# Nanobody edits against a bacterial YdhG-like protein

The surface covered by this nanobody (VHH) is a largely polar patch on a bacterial YdhG-like domain-containing protein. It comprises a helix, the loop that follows it and part of a neighboring helix.

Target sequence: MKEETIETYIQKFPENIQEILKRVREIILSCNTELEETIKYGIPTFILHGNLVHFAAYKKHLGFYPDPSGVEAFKDKLEGYTISKGGIQFLYTESIPYDLIAEITLFRVKENIEKAQKKSV

Starting design: QVQLVESGGGLVQPGGSLRLSCAASGFTVSRYNMGWFRQDPGKEREFVAALLFYSGQTAYADSVKGRFTISRDNAKNTLYLQMNNPKPEDTAVYYCARIRYVSSKLTAERFDYWGQGTQVTVSS

Co-folded model of the target and the binder:
Amino acid sequence: MKEETIETYIQKFPENIQEILKRVREIILSCNTELEETIKYGIPTFILHGNLVHFAAYKKHLGFYPDPSGVEAFKDKLEGYTISKGGIQFLYTESIPYDLIAEITLFRVKENIEKAQKKSV
Amino acid sequence: QVQLVESGGGLVQPGGSLRLSCAASGFTVSRYNMGWFRQDPGKEREFVAALLFYSGQTAYADSVKGRFTISRDNAKNTLYLQMNNPKPEDTAVYYCARIRYVSSKLTAERFDYWGQGTQVTVSS
Repeated sequence: MKEETIETYIQKFPENIQEILKRVREIILSCNTELEETIKYGIPTFILHGNLVHFAAYKKHLGFYPDPSGVEAFKDKLEGYTISKGGIQFLYTESIPYDLIAEITLFRVKENIEKAQKKSV
Repeated sequence: QVQLVESGGGLVQPGGSLRLSCAASGFTVSRYNMGWFRQDPGKEREFVAALLFYSGQTAYADSVKGRFTISRDNAKNTLYLQMNNPKPEDTAVYYCARIRYVSSKLTAERFDYWGQGTQVTVSS
């Protein structure tokens, strides 16, 4: 078995990367009291009426995955970062933009709540 | 150096009110999830209230909902717990804490730091 937790996932990395990942986790969880955390697709995953955001640690960067809507909504603030359809890379050698991670997460929170409210009508 | 100092405890009558304070130093309270916990002798600490720093949302244990209010004063770098209509079962040592991780149940499994605690006694 079984289940890896976000804590055991984080513990696999060097201490300096662990501190970044712990702060990212704390930032995401500070956006809404009802978030749940789990491991999906082998990476830290946050849930609010479905998948919300994910993150993953790589050798040289943090991957942050707020879905395509999160990337598109913030594309002007993402100039200078490497992005994909649903993900953003933050190099460990640069300052991790924790406030931006929080902004994108809160956007996704509002988006998921609105979608869930439309379904309940 | 991170330090949390609780104050404001004491003896209170049922139906009265009391406000606990938690003065923080070594970090900025508005940049961290903060909480209040309490402990009866011989028991594990139990969750009372939490304040999430980015959303500003609060959560409360069912036993205190509608009676207790968590808040903060950013200028004073201080966390508060307003205790209205306390009951004898609220008698405990109250701790403020900086929460590193907040689980889906808002339990205090991961704390960076605790204060020393302040005793609240609700007379029977």

Numbering runs sequentially along each chain rather than by an antibody scheme. The structures are models, so read every effect on binding as a prediction. Each step edited the best design so far, called the template, and was compared with it. Edits always refer to binder residues.

## 1. R31E and Q57K

In CDR1, R31 formed a salt bridge with target D99 and a backbone hydrogen bond to target R23. In CDR2, Q57 packed against target N32 and T33 and hydrogen-bonded to T33. The predicted verdict on this variant was an impaired binder. E31 kept only the backbone bond, K57 found no steady partner, and binder R110 lost its salt bridge to target E7. These losses probably outweighed any relief of repulsion from R23.

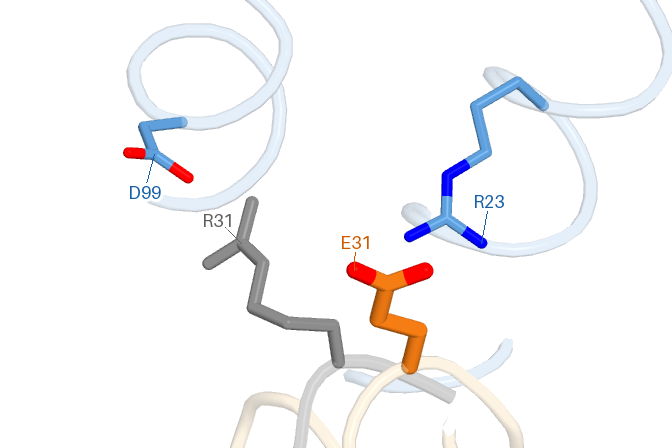
R31E beside target R23 and D99, with the old side chain gray, the new one orange and target residues blue, as in all close-ups. Here and below, any dashes link polar atoms that lie close in one sampled model; a bond that most other predictions lack is treated as absent in the text.

## 2. Q57G and L106I

Q57 held the target loop at N32 and T33, while the binder's L106, in CDR3, had no steady contact. Predicted affinity went down. The variant could not be placed confidently on the target. Glycine removes a polar side chain and loosens the backbone, a plausible cost, though L106I may have contributed.

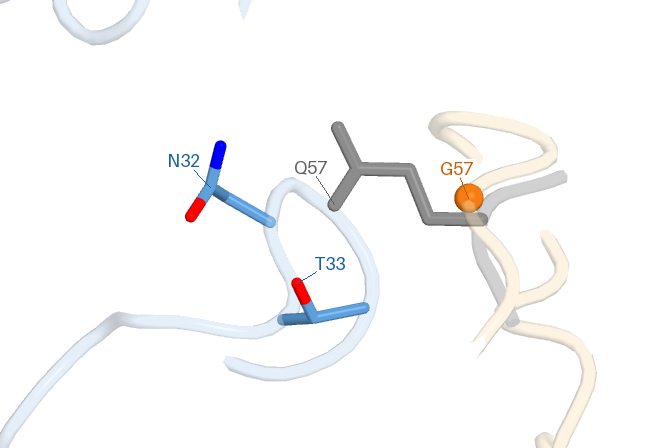
Q57G with target N32 and T33.

## 3. L52F and Q57P

L52, in CDR2, lay against target S30, N32 and T33, sharing the last two with Q57. The edits rendered the binder much less potent in the prediction. No reliable bound structure emerged. Phenylalanine may have crowded the target loop, or proline may have distorted CDR2.

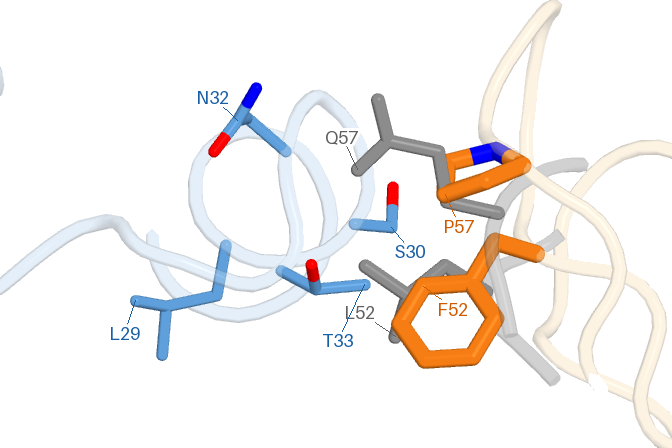
L52F and Q57P with target L29, S30, N32 and T33.

## 4. Y54S and T58E

In CDR2, Y54 spanned both helices, touching target S30, C31, A102 and L106, whereas T58 only grazed target T33. The pair was a large predicted loss for binding. The binding mode became uncertain. Serine probably cannot fill the space a ring occupied, although T58E was not tested separately.

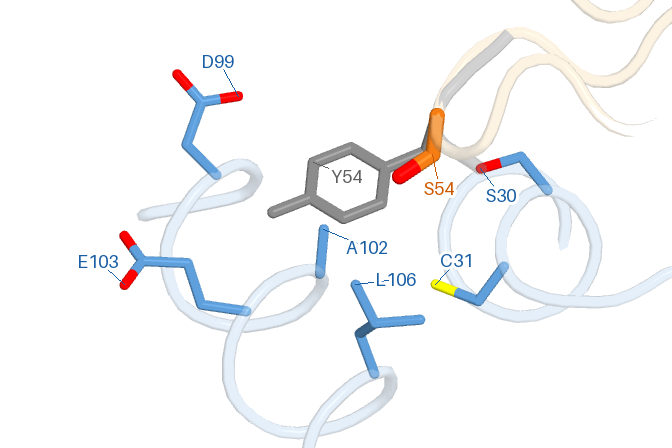
Y54S, overlaid on the template's pose, with target S30, C31, D99, A102, E103 and L106.

## 5. Y54K and Y101E

Y54 sat between the target helices, and Y101, in CDR3, packed against target R25. Introduced into the template, these edits were a major setback for predicted binding. The model gave no dependable placement. Opposite charges lay near both sites, but the possible salt bridges seemingly could not replace two broad aromatic faces.

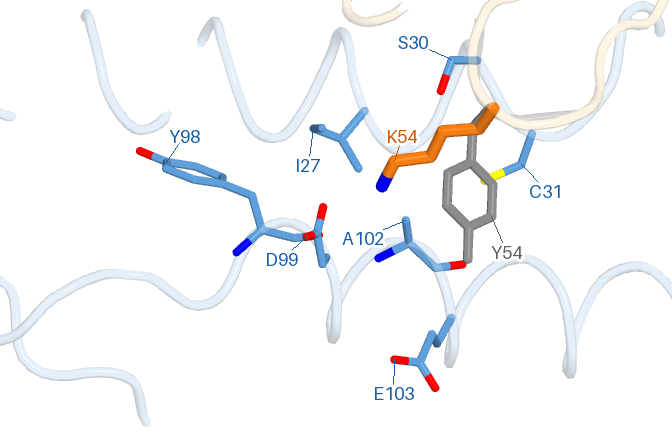
Y54K, overlaid on the template's pose, with target I27, S30, C31, Y98, D99, A102 and E103.

## 6. A59V and R110E

A59, in CDR2, touched target T33, and R110, in CDR3, paired with target E7. The thing to know about these edits is that they greatly weakened the predicted interaction. The complex was too uncertain to read contacts from. Charge reversal could have turned attraction to E7 into repulsion, and valine may have been too bulky beside T33.

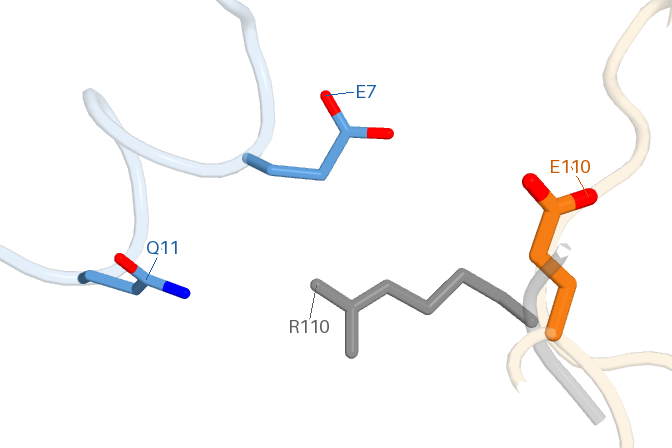
R110E with target E7 and Q11.

## 7. Q57L and S104F

Q57 hydrogen-bonded to target T33, while S104, in CDR3, had no steady partner. Here the predicted verdict was a badly impaired binder. No convincing pose was found. Leucine cannot form side-chain hydrogen bonds, and phenylalanine may have fitted poorly near target E34 to E36; either could be responsible.

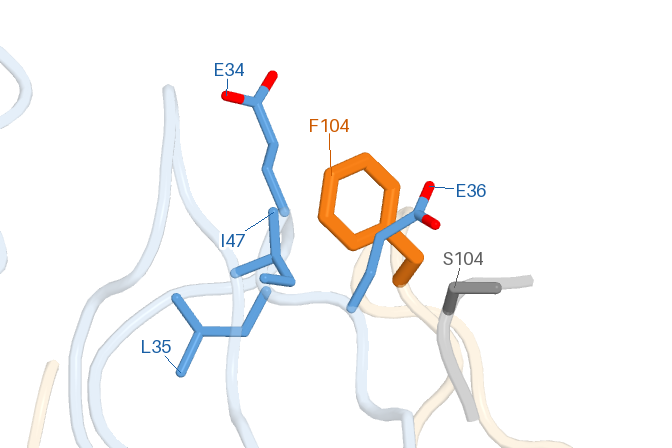
S104F, overlaid on the template's pose, with target E34, L35, E36 and I47.

## 8. V102F and S104T

Both sites are in CDR3, where V102 brushed target L29 and S104 made no lasting contact. Predicted affinity went up sharply, and this variant became the template.

F102 packed against target T33, while T104 still had no steady partner. Binder Y54 left target L106, gaining contact with target I27 and a hydrogen bond to D99. Binder R31 and Q57 each lost a hydrogen bond. The larger ring may have seated CDR3 better, but threonine could also have steadied that loop, so the credit belongs to the pair.

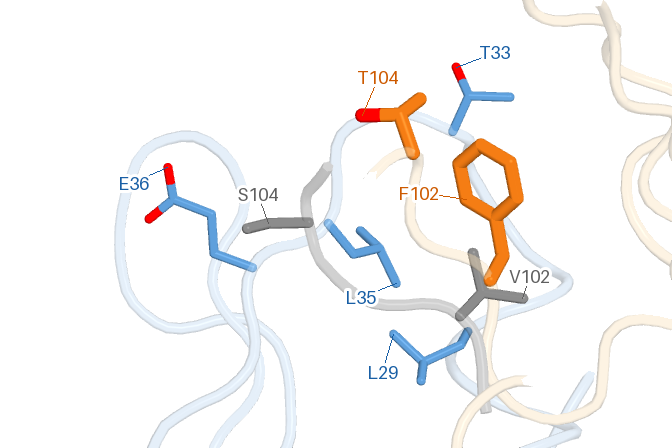
V102F and S104T with target L29, T33, L35 and E36.

## 9. S55D

S55, in CDR2, touched target C31 and hydrogen-bonded to the backbone of target S30 through both backbone and side chain. The edit rendered the binder far less potent by prediction. Its position on the target became unclear. Aspartate normally cannot donate the bond that serine's hydroxyl did, and probably put a negative charge against a carbonyl oxygen.

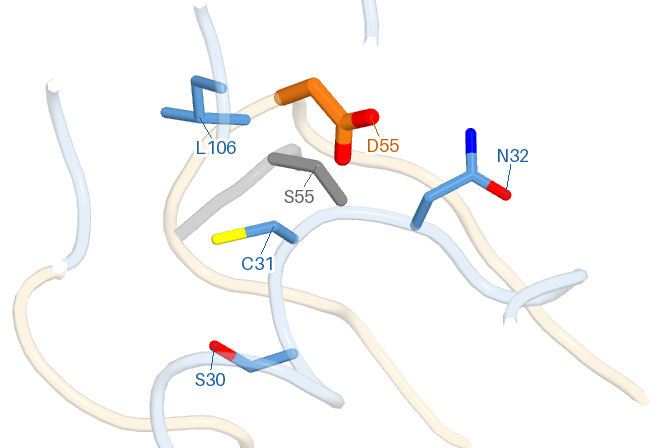
S55D with target S30, C31, N32 and L106.

## 10. N33F and Y101R

N33, in CDR1, touched target S30, and Y101 now lay across target K22, R25, E26 and L29. Together the edits were a heavy loss for modeled binding. No trustworthy complex resulted. Phenylalanine may have overfilled the space at S30, while arginine may have been repelled by K22 and R25.

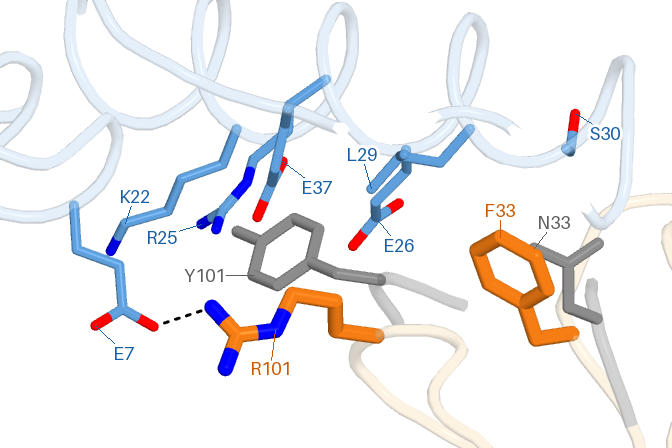
Y101R and N33F with target E7, K22, R25, E26, L29, S30 and E37.

## 11. F53I

F53, in CDR2, rested on target S30. Introduced alone, F53I was a severe setback for predicted binding. I53 scarcely reached S30, binder N33 lost contact with it, and binder Y54 lost its packing on target D99. New contacts with target C31 and T33 apparently did not compensate. This suggests that the ring's size and flat shape mattered beyond hydrophobicity.

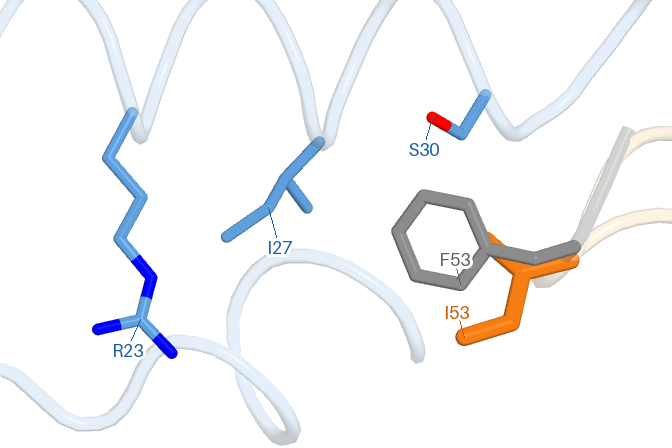
F53I with target R23, I27 and S30.

## 12. Y32K

Y32, in CDR1, made only glancing contact with target R23 and E26. The thing to know about Y32K is that it left the predicted interaction about the same, so it was not carried forward. K32 did form a salt bridge with E26. Such a pair may gain little because both charges already interact well with water.

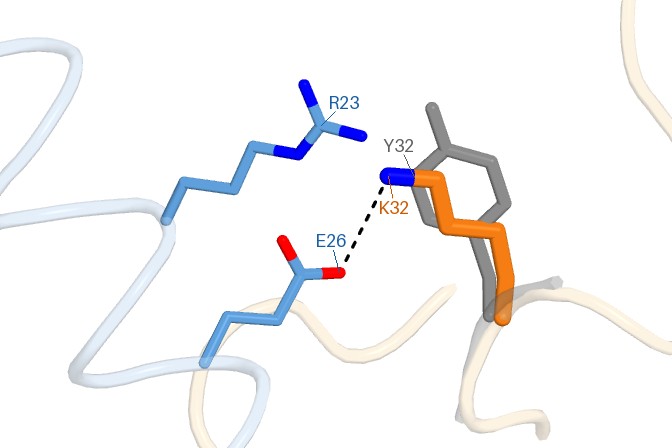
Y32K with target R23 and E26.

## 13. Y54F

Y54 packed against target I27, S30, D99 and A102, with a hydrogen bond to D99. The predicted verdict was an improved binder, which became the template. F54 kept S30 and A102 and exchanged I27 and D99 for target E103 and L106. Binder R100 lost a salt bridge to target E19. Removing the hydroxyl probably let the ring settle against more nonpolar surface.

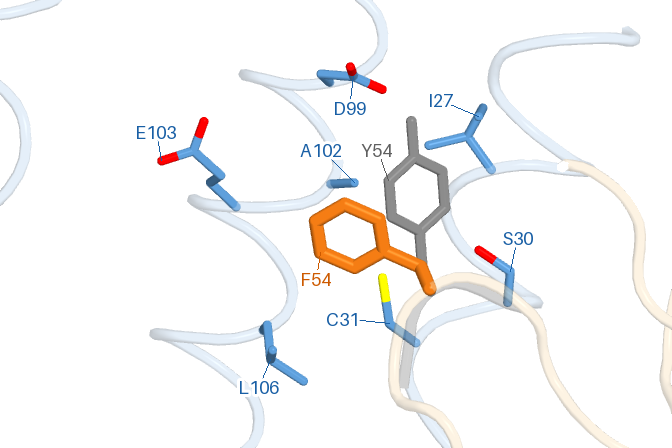
Y54F with target I27, S30, C31, D99, A102, E103 and L106.

## 14. N33H and F54L

N33 touched target S30, and F54 covered target S30, A102, E103 and L106. Predicted affinity went down steeply. The pose could no longer be assigned with confidence. Leucine may have underfilled the site, as serine and lysine may have done. Alternatively, histidine, like phenylalanine before it, may have been too large at position 33.

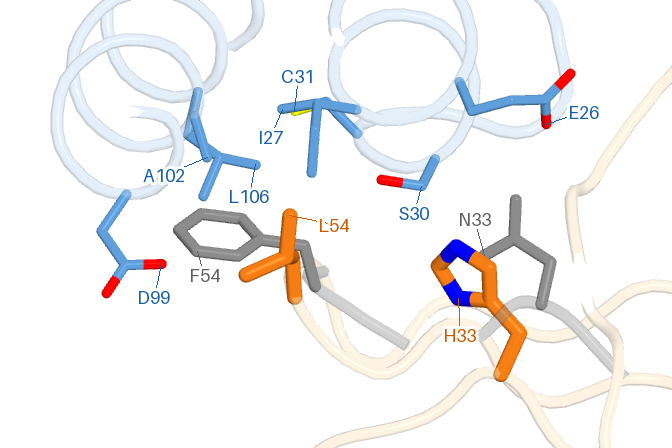
F54L and N33H with target E26, I27, S30, C31, D99, A102 and L106.

## 15. Q57E and T107G

Q57 hydrogen-bonded to target N32 and the backbone of T33, while T107, in CDR3, had no steady contact. The edits rendered the binder more potent in the prediction, and both were kept.

E57 retained only the T33 backbone bond, and G107 stayed out of contact. Binder S103 gained hydrogen bonds to the target backbone at T33 and L35, and binder T104 paired backbone to backbone with T33. Binder R110 lost a salt bridge to target E37. Glycine may have let CDR3 settle onto the loop while glutamate preserved glutamine's reach, but neither was tested alone.

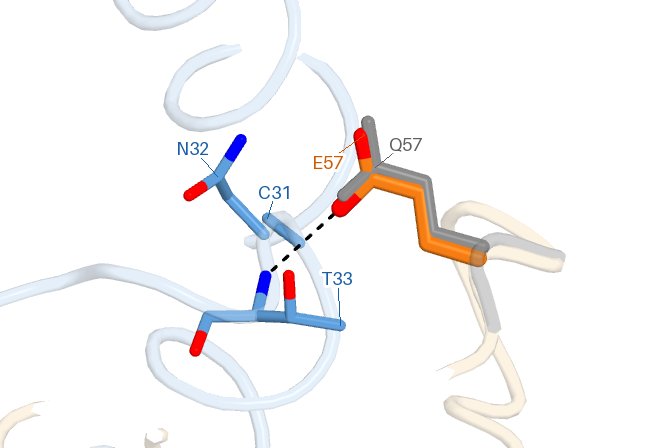
Q57E with target C31, N32 and T33.

## What this target wants from a binder

The best design came from step 15 and carried Y54F, Q57E, V102F, S104T and T107G. It had a confidently modeled interface and far better predicted binding than the start.

Final design: QVQLVESGGGLVQPGGSLRLSCAASGFTVSRYNMGWFRQDPGKEREFVAALLFFSGETAYADSVKGRFTISRDNAKNTLYLQMNNPKPEDTAVYYCARIRYFSTKLGAERFDYWGQGTQVTVSS

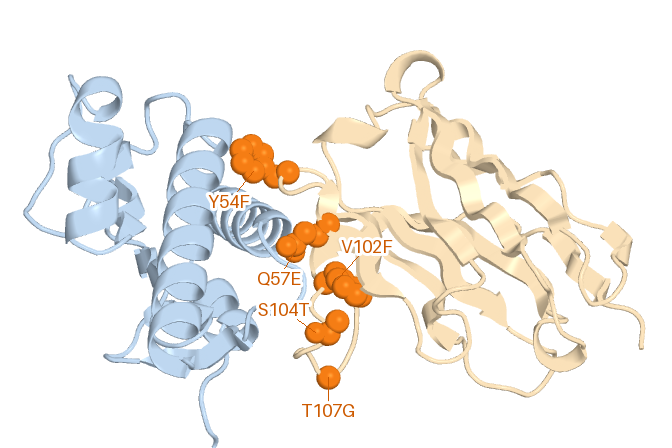
The final complex, with the target pale blue, the binder pale orange and side chains that differ from the start as orange spheres.

The predictions favored aromatic packing around target S30. Single edits supported phenylalanine at binder positions 53 and 54, the latter reaching target A102 and L106, and a small hydrogen-bond donor, serine, at 55. Paired edits gave weaker support to tyrosine at 101 along the helix and phenylalanine at 102 against target T33.

The target loop was best matched by backbone-directed hydrogen bonds, from glutamine or glutamate at binder 57 and from S103 and T104, with glycine at 107 possibly helping. Binder R31, R100 and R110 paired with target acids at the edges, although an extra salt bridge from position 32 brought no predicted gain.

The predictions argued most directly against isoleucine at binder 53 and aspartate at 55. With less certainty, they also disfavored removing the rings at 54 or 101, adding bulk at 33, 52, 59 or 104, and reversing the charge at 31 or 110.